The surface this nanobody covers on YwiB, a bacterial beta-barrel protein, is built mostly from strands, with a few loops alongside. It mixes aromatic and greasy side chains with polar and charged ones, and all three of the nanobody's binding loops (CDR1, CDR2 and CDR3) reach it.

Target sequence: MIKKKKVIISITDRHGIDGVSQSAEMTTVGTLSGSGDNYCLEYREQDEEMKNSVTTLRVENKRRVLVTRKGDYPTQLVIEKDRRHNCHYSTPAGEMIMGVFAREITSRMTPGGGELKMNFTIDFNSGMVSVNEMKITVREA

Starting nanobody: QLQLVESGGGLVQAGGSMRLSCAASRNIGYHVMGWHRQAPGKQRELVAKILDTSAYYADSVKGRFTISRDNTKNTVYLQMNSLKVEDTAVYYCAAENILTGVKYWGQGTQVTVSS

Here is the predicted structure of the unmutated complex.
Amino acid sequence: MIKKKKVIISITDRHGIDGVSQSAEMTTVGTLSGSGDNYCLEYREQDEEMKNSVTTLRVENKRRVLVTRKGDYPTQLVIEKDRRHNCHYSTPAGEMIMGVFAREITSRMTPGGGELKMNFTIDFNSGMVSVNEMKITVREA
Amino acid sequence: QLQLVESGGGLVQAGGSMRLSCAASRNIGYHVMGWHRQAPGKQRELVAKILDTSAYYADSVKGRFTISRDNTKNTVYLQMNSLKVEDTAVYYCAAENILTGVKYWGQGTQVTVSS
């Protein structure tokens, strides 16, 4: 954990339904520790309400990603291949509960960078279901 | 890209009502949707936000403003009642990815409350 490497993290959020693809992208500076099957990405968020929040993405055995947000509103989300989790996310309005299920987690991460890709669904108390693809690319700073 | 388009702003007398709309170009299911505002010379501030059925409001608008969403239209609304001159600002729609914290902004719509 103490051997963190400065990296550039690019996050693409993509919806590909009915042959139409739309995406959102973010690029930020963060850290990488570990590689291969088990690694951790960490970066700061600059939200007006969550100033100085730290987001950590811990990848375990290429099939589980633990998303942890530290700061004013601590949050834990578990994204696991072929297993549904009830996950919590804190906001100033309170805690939210949603179901998260990953159909696919693909990870190729070296000390010099790599890629994490997730296909997953989120379901809500309202009955709404969101089907999503997220791609995270890591390169040396 | 996720694009957010606000509409419904304009001029209104104090004590009046106005409804803002924010249309998203795609499914907003795992985004925290919100409204922020920026008055001249001031920093942008949160007005209201919603994830699923849970809403949060700034103290200054509690009881007067209501945020809601229509998932079939990928649209979020801000109903503003009992408007005050202090509510005059550019109002921005925002979406926050709950997994990454990435935040997306609309272009804004002007709301002007006259006395």

Nothing here is measured in a lab: both the structures and the outcomes are computed. Numbering runs sequentially along each chain, and residues belong to the binder unless marked as the target's. Each trial is built on and compared with the current lead, initially the starting nanobody.

## Trial 1: L99Y

Problem: Would L99Y in CDR3 make a stronger or a weaker binder?

Solution: Weaker, by prediction. L99 rests against target L77, F120 and M134, a hydrophobic cluster that may have little room for tyrosine. The variant cannot be placed reliably, so its contacts are unknown. Leucine stays.

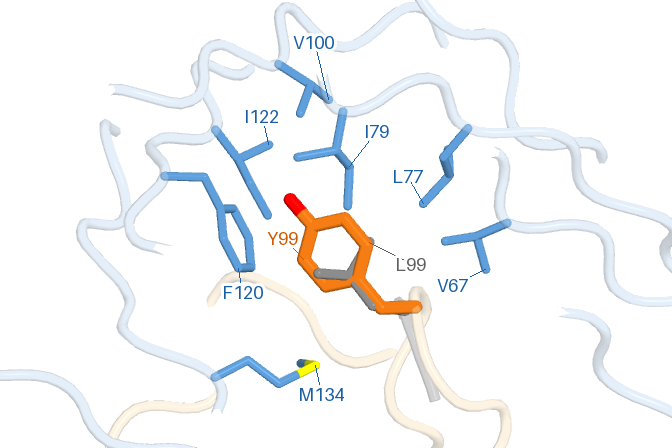
L99Y near target L77, F120 and M134, with the old side chain gray, the new one orange and target residues blue. Dashes in these pictures mark polar contacts in a single prediction; a bond that most other predictions lack is treated as absent in the text.

## Trial 2: R26N

Problem: Could R26N in CDR1 boost binding?

Solution: Yes, predicted binding rises sharply, and this becomes the current lead. Arginine lies against target H15, whereas asparagine meets target Q22. Elsewhere, V32 and H36 pick up target Y73. The shorter, neutral side chain may let the whole nanobody settle differently.

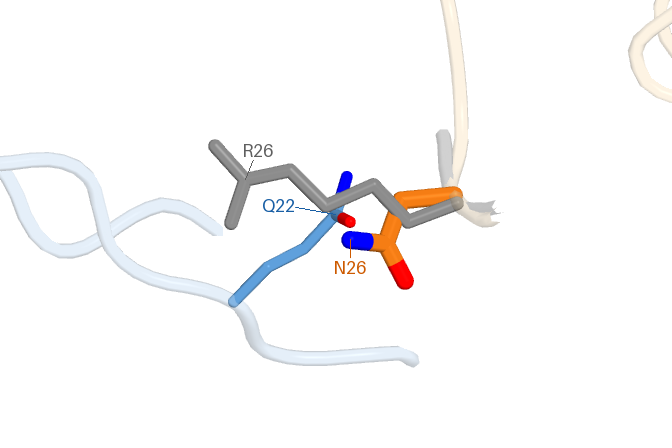
R26N beside target Q22, with the old binder laid onto the new pose.

## Trial 3: Y30M and S54L

Problem: What affinity change is expected from Y30M in CDR1 with S54L in CDR2?

Solution: None to speak of is predicted, and neither is kept. Methionine gives up tyrosine's hydrogen bonds to target D13 and H15 and lies against target F120 and N132. Position 54 trades target M96 for target T91, A93 and G94. Gains and losses may cancel.

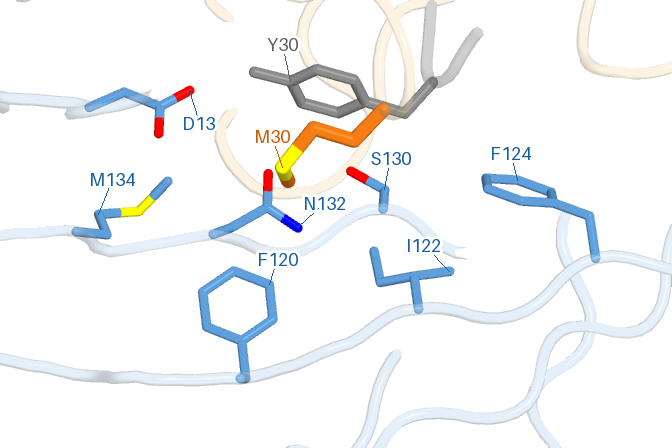
Y30M among target D13, F120, F124 and N132.

## Trial 4: H31Y and T100I

Problem: What happens with H31Y in CDR1 and T100I in CDR3?

Solution: Modelled binding improves greatly, and both replacements join the current lead. H31 has no stable partner, while tyrosine hydrogen-bonds to target H15 and touches target Q22. Position 100 exchanges backbone hydrogen bonds with target Y43 and R69 for packing against target I11, A24, E25 and M26, a largely nonpolar patch that plausibly suits isoleucine. The pose also shifts, and neither replacement can be credited alone.

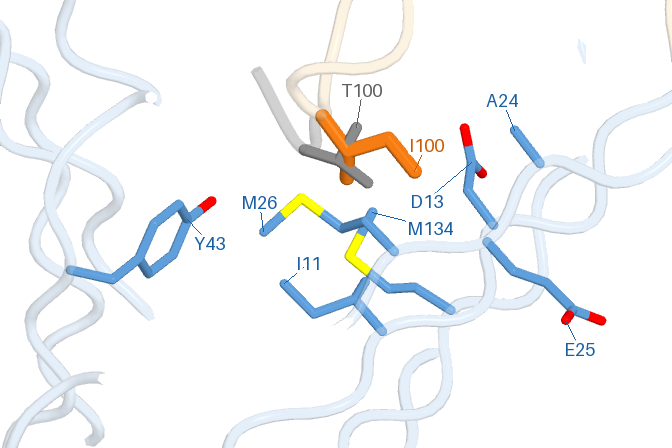
T100I with target I11, A24, E25, M26 and Y43.

## Trial 5: S54L

Problem: Is S54L alone a stronger or a weaker candidate?

Solution: Weaker, the prediction suggests, so it is dropped. Serine only grazes target A93 and E95, while leucine leans on target G94 and M96. That added packing does not explain the loss.

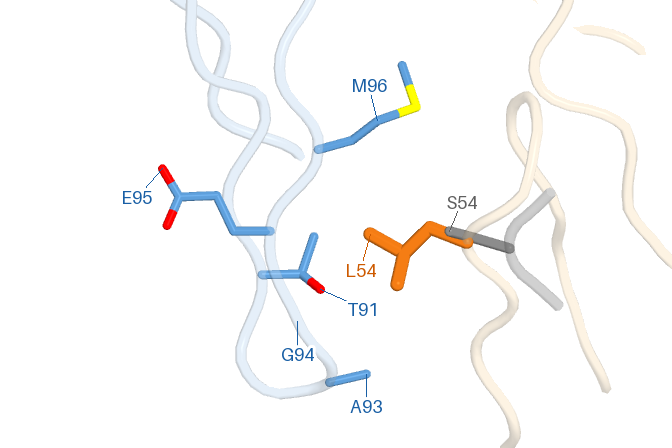
S54L beside target A93, G94, E95 and M96.

## Trial 6: G29D, L51V and D52E

Problem: Could G29D in CDR1, with L51V and D52E in CDR2, strengthen binding?

Solution: No, computed binding falls, and all three are discarded. D52 hydrogen-bonds to the target backbone at N125 and S126, and to that serine's side chain. The longer glutamate bonds only to target N125, perhaps overshooting the loop. Valine loses leucine's contact with target Y89, and D29 meets target M128. Any of the three could be responsible.

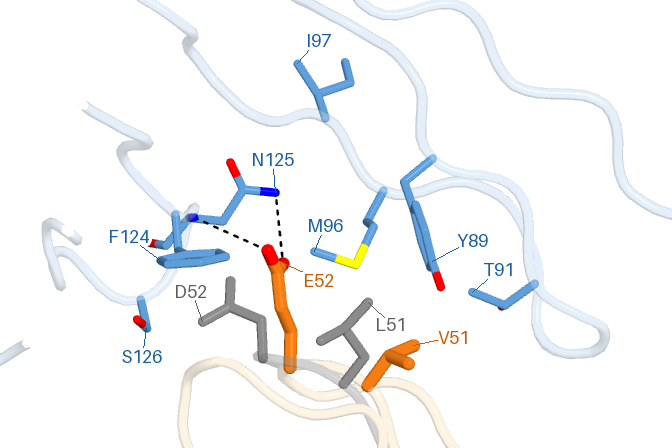
D52E and L51V near target Y89, M96, N125 and S126.

## Trial 7: N97F

Problem: How is N97F in CDR3 expected to change affinity?

Solution: A decrease is predicted, so the current lead stands. Asparagine hydrogen-bonds to target D13. Phenylalanine covers target D13, H15 and A24 but cannot supply that bond, and Y30 loses its own bond to the same aspartate. Covering a carboxylate while removing its partners is probably costly.

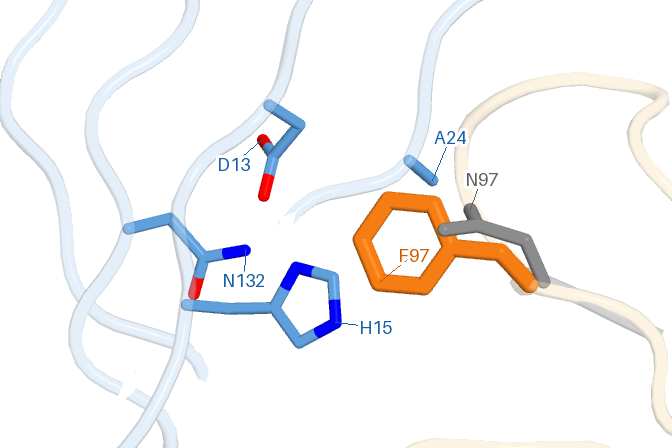
N97F against target D13, H15 and A24.

## Trial 8: Y31Q, E96G and I98P

Problem: What if we combine Y31Q with E96G and I98P in CDR3?

Solution: Predicted binding gets much weaker, and none is retained. Glutamine bonds to target Q22 but loses target H15. Glycine removes a charge near target E49 and makes no lasting contact. Proline preserves the backbone bond to target Y89 but loses isoleucine's packing against target F124. Lost packing and altered loop flexibility could both contribute.

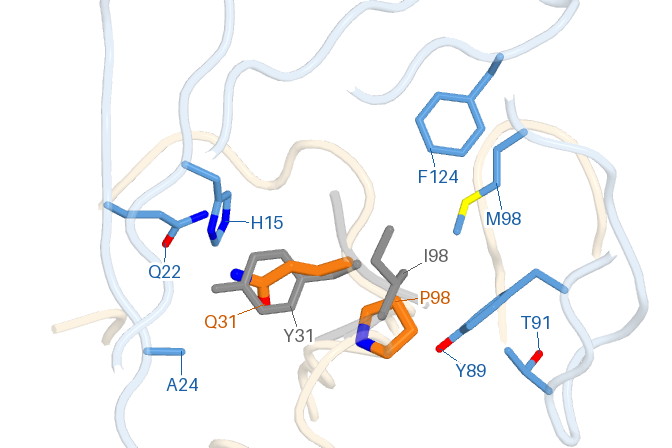
I98P and Y31Q with target H15, Q22, Y89 and F124.

## Trial 9: L51R

Problem: Would L51R bind more strongly or more weakly?

Solution: More weakly, as modelled, so L51 remains. Leucine touches target Y89 and M96; arginine keeps the methionine but swaps the tyrosine for target F124. These mostly hydrophobic neighbours probably offer little to a positive charge.

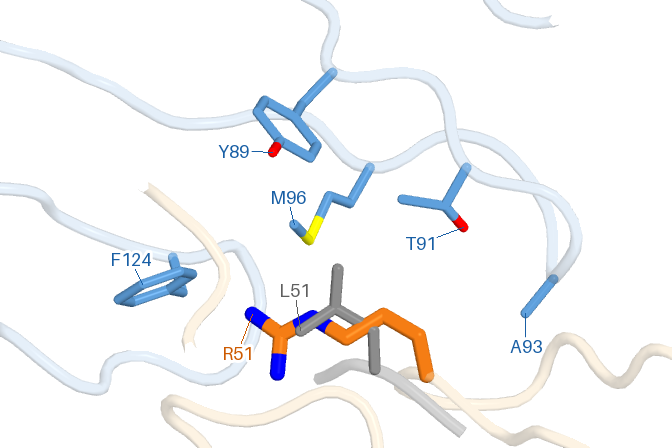
L51R among target Y89, M96 and F124.

## Trial 10: N97H

Problem: Could N97H tighten binding?

Solution: Yes, predicted binding improves, and H97 enters the current lead. Histidine keeps asparagine's hydrogen bond to target D13 and also packs against it, while Y30 lets go of that residue. Unlike phenylalanine, this ring offers the aspartate a polar partner, which likely explains the difference.

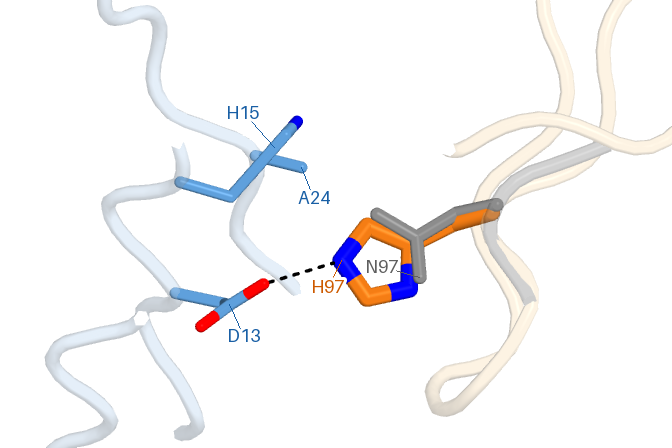
N97H beside target D13, H15 and A24.

## Trial 11: L99Y

Problem: What affinity change should we expect from L99Y in this newer background?

Solution: A large computed decrease, and leucine stays. Both residues make a backbone hydrogen bond to target R69 and touch target L77, but tyrosine leaves target F120 and M134 for target T75 and M98. It seems too bulky or too polar for leucine's niche.

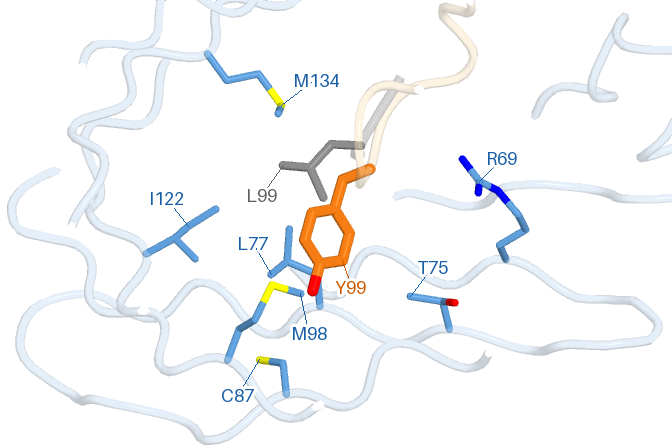
L99Y with target R69, T75, L77, M98 and M134.

## Trial 12: K49D and L99I

Problem: What happens with K49D in CDR2 plus L99I?

Solution: Modelled binding weakens, and the pair is dropped. Lysine's salt bridge to target E49 disappears, leaving aspartate just brushing target P92. Isoleucine retains leucine's contacts and adds target I122. The charge reversal is the likelier cause, though it is not tested alone.

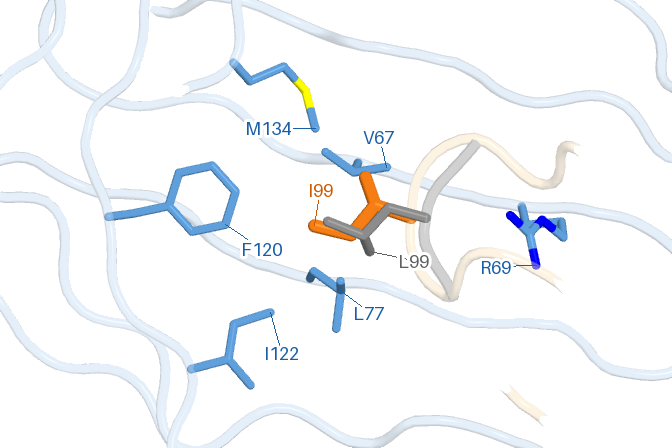
L99I among target L77, F120, I122 and M134.

## Trial 13: N27Y

Problem: Does N27Y in CDR1 give a stronger or a weaker candidate?

Solution: Weaker, by prediction, and it is set aside. Tyrosine keeps asparagine's contact with target I17 and backbone bond to target Q22, and adds target M128. The contacts offer no clear reason for the decline.

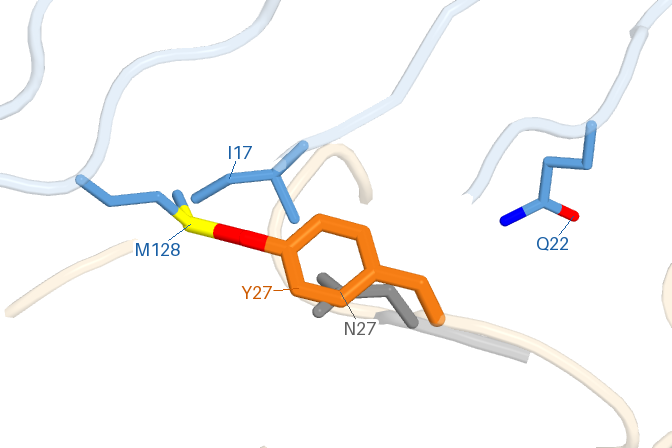
N27Y near target I17, Q22 and M128.

## Trial 14: E96R and I98V

Problem: Could E96R with I98V boost binding?

Solution: No, computed binding stays about level, and the current lead is unchanged. E96 sits near like charges, target D47 and E49. Arginine instead forms a salt bridge with target D47, touches target M50 and hydrogen-bonds to target Y89. The smaller valine loses target F124, however, which might offset the better charge match.

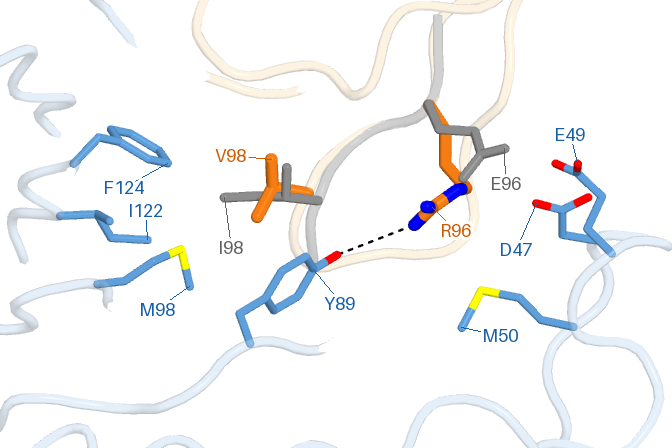
I98V and E96R with target D47, M50, Y89 and F124.

## Trial 15: N26R

Problem: What is the expected affinity change for N26R?

Solution: A predicted decrease, so N26 stays. Arginine still touches target Q22 but lacks asparagine's hydrogen bond to the backbone of target S21. As in trial 2, the short amide appears to fit better.

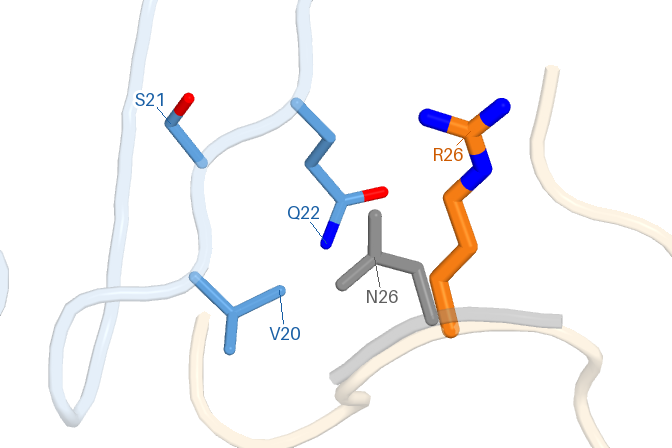
N26R beside target V20, S21 and Q22.

## Trial 16: G29L, Y56W and G101Y

Problem: What happens with one replacement per loop: G29L, Y56W and G101Y?

Solution: Predicted binding gets weaker, and none is kept. Both glycines only skim the target, whereas L29 packs against target I17, F124 and M128, and Y101 meets target D47 and M50 and bonds to target E49. Tryptophan keeps tyrosine's contacts with target P92 and A93. The contacts leave the loss unexplained, although the glycines may permit useful loop shapes.

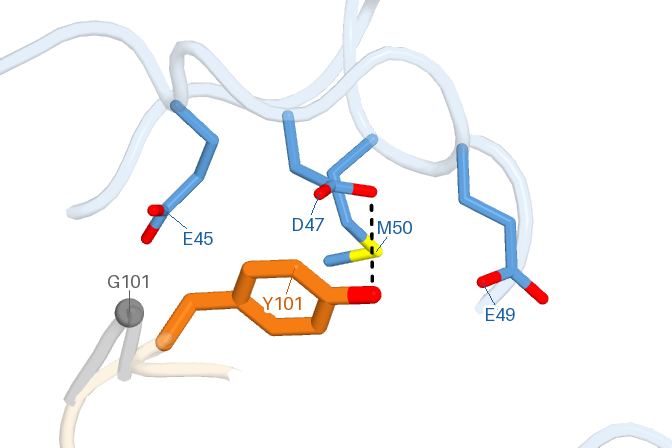
G101Y near target E45, D47, E49 and M50.

## Trial 17: N27D, Y30M and S54L

Problem: Would N27D, Y30M and S54L together make a stronger or a weaker binder?

Solution: Stronger, as modelled, and all three are carried forward. Aspartate keeps asparagine's contacts and adds hydrogen bonds to target S21, Q22 and the backbone of target I17. M30 retains most of tyrosine's packing, though it loses target F124 and the bond to target N132. Position 54 goes from grazing target A93 to resting on target M96. The aspartate's bonds are a tempting explanation, since the other two were neutral together in trial 3, but that was a different background.

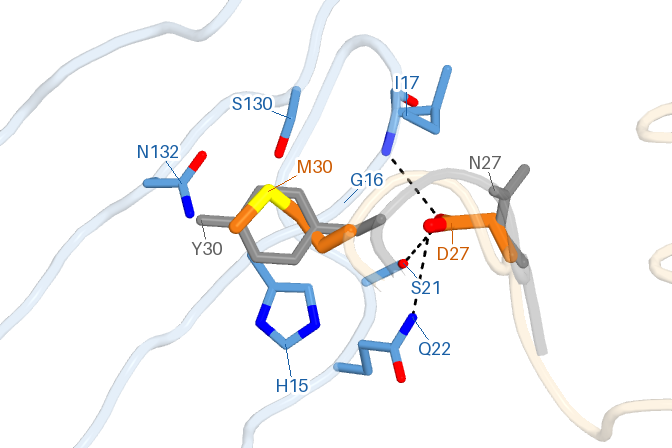
Y30M and N27D with target H15, I17, S21, Q22 and N132.

## What YwiB wants from a binder

The best design overall carries R26N, N27D, Y30M, H31Y, S54L, N97H and T100I. Its interface is confidently modelled, and it is predicted to bind far better than the start.

Final sequence: QLQLVESGGGLVQAGGSMRLSCAASNDIGMYVMGWHRQAPGKQRELVAKILDTLAYYADSVKGRFTISRDNTKNTVYLQMNSLKVEDTAVYYCAAEHILIGVKYWGQGTQVTVSS

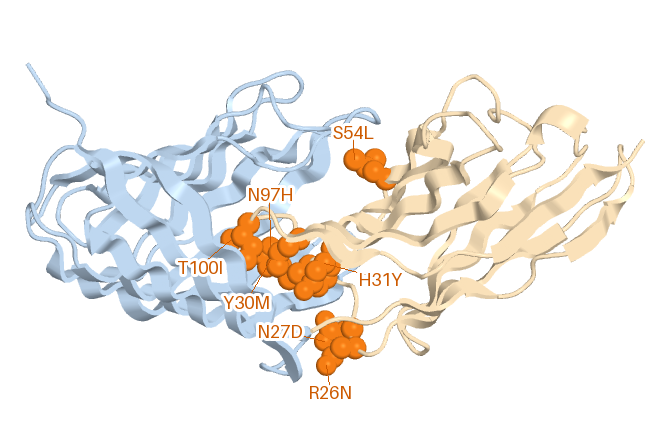
The final complex, with the target pale blue, the binder pale orange and side chains that differ from the start as orange spheres.

The predictions favor an aliphatic stretch in CDR3: I98 against target Y89, M98 and F124, L99 against target F120 and M134, and I100 against target I11 and A24. In CDR2, L51 extends this packing over target Y89 and M96.

Around that core, they favor well-matched polar groups. The clearest cases, each tested alone, are N26 by target S21 and Q22, and H97 on target D13. Support is less direct for D27 by target I17, Y31 on target H15, D52 on the target's N125–S126 loop and K49 opposite target E49, because those comparisons involve several replacements at once.

The predictions argue against tyrosine at 99 or 27, arginine at 26 or 51, and a ring that cannot hydrogen-bond at 97. On this surface, extra bulk and extra contacts alone are a poor guide to predicted binding.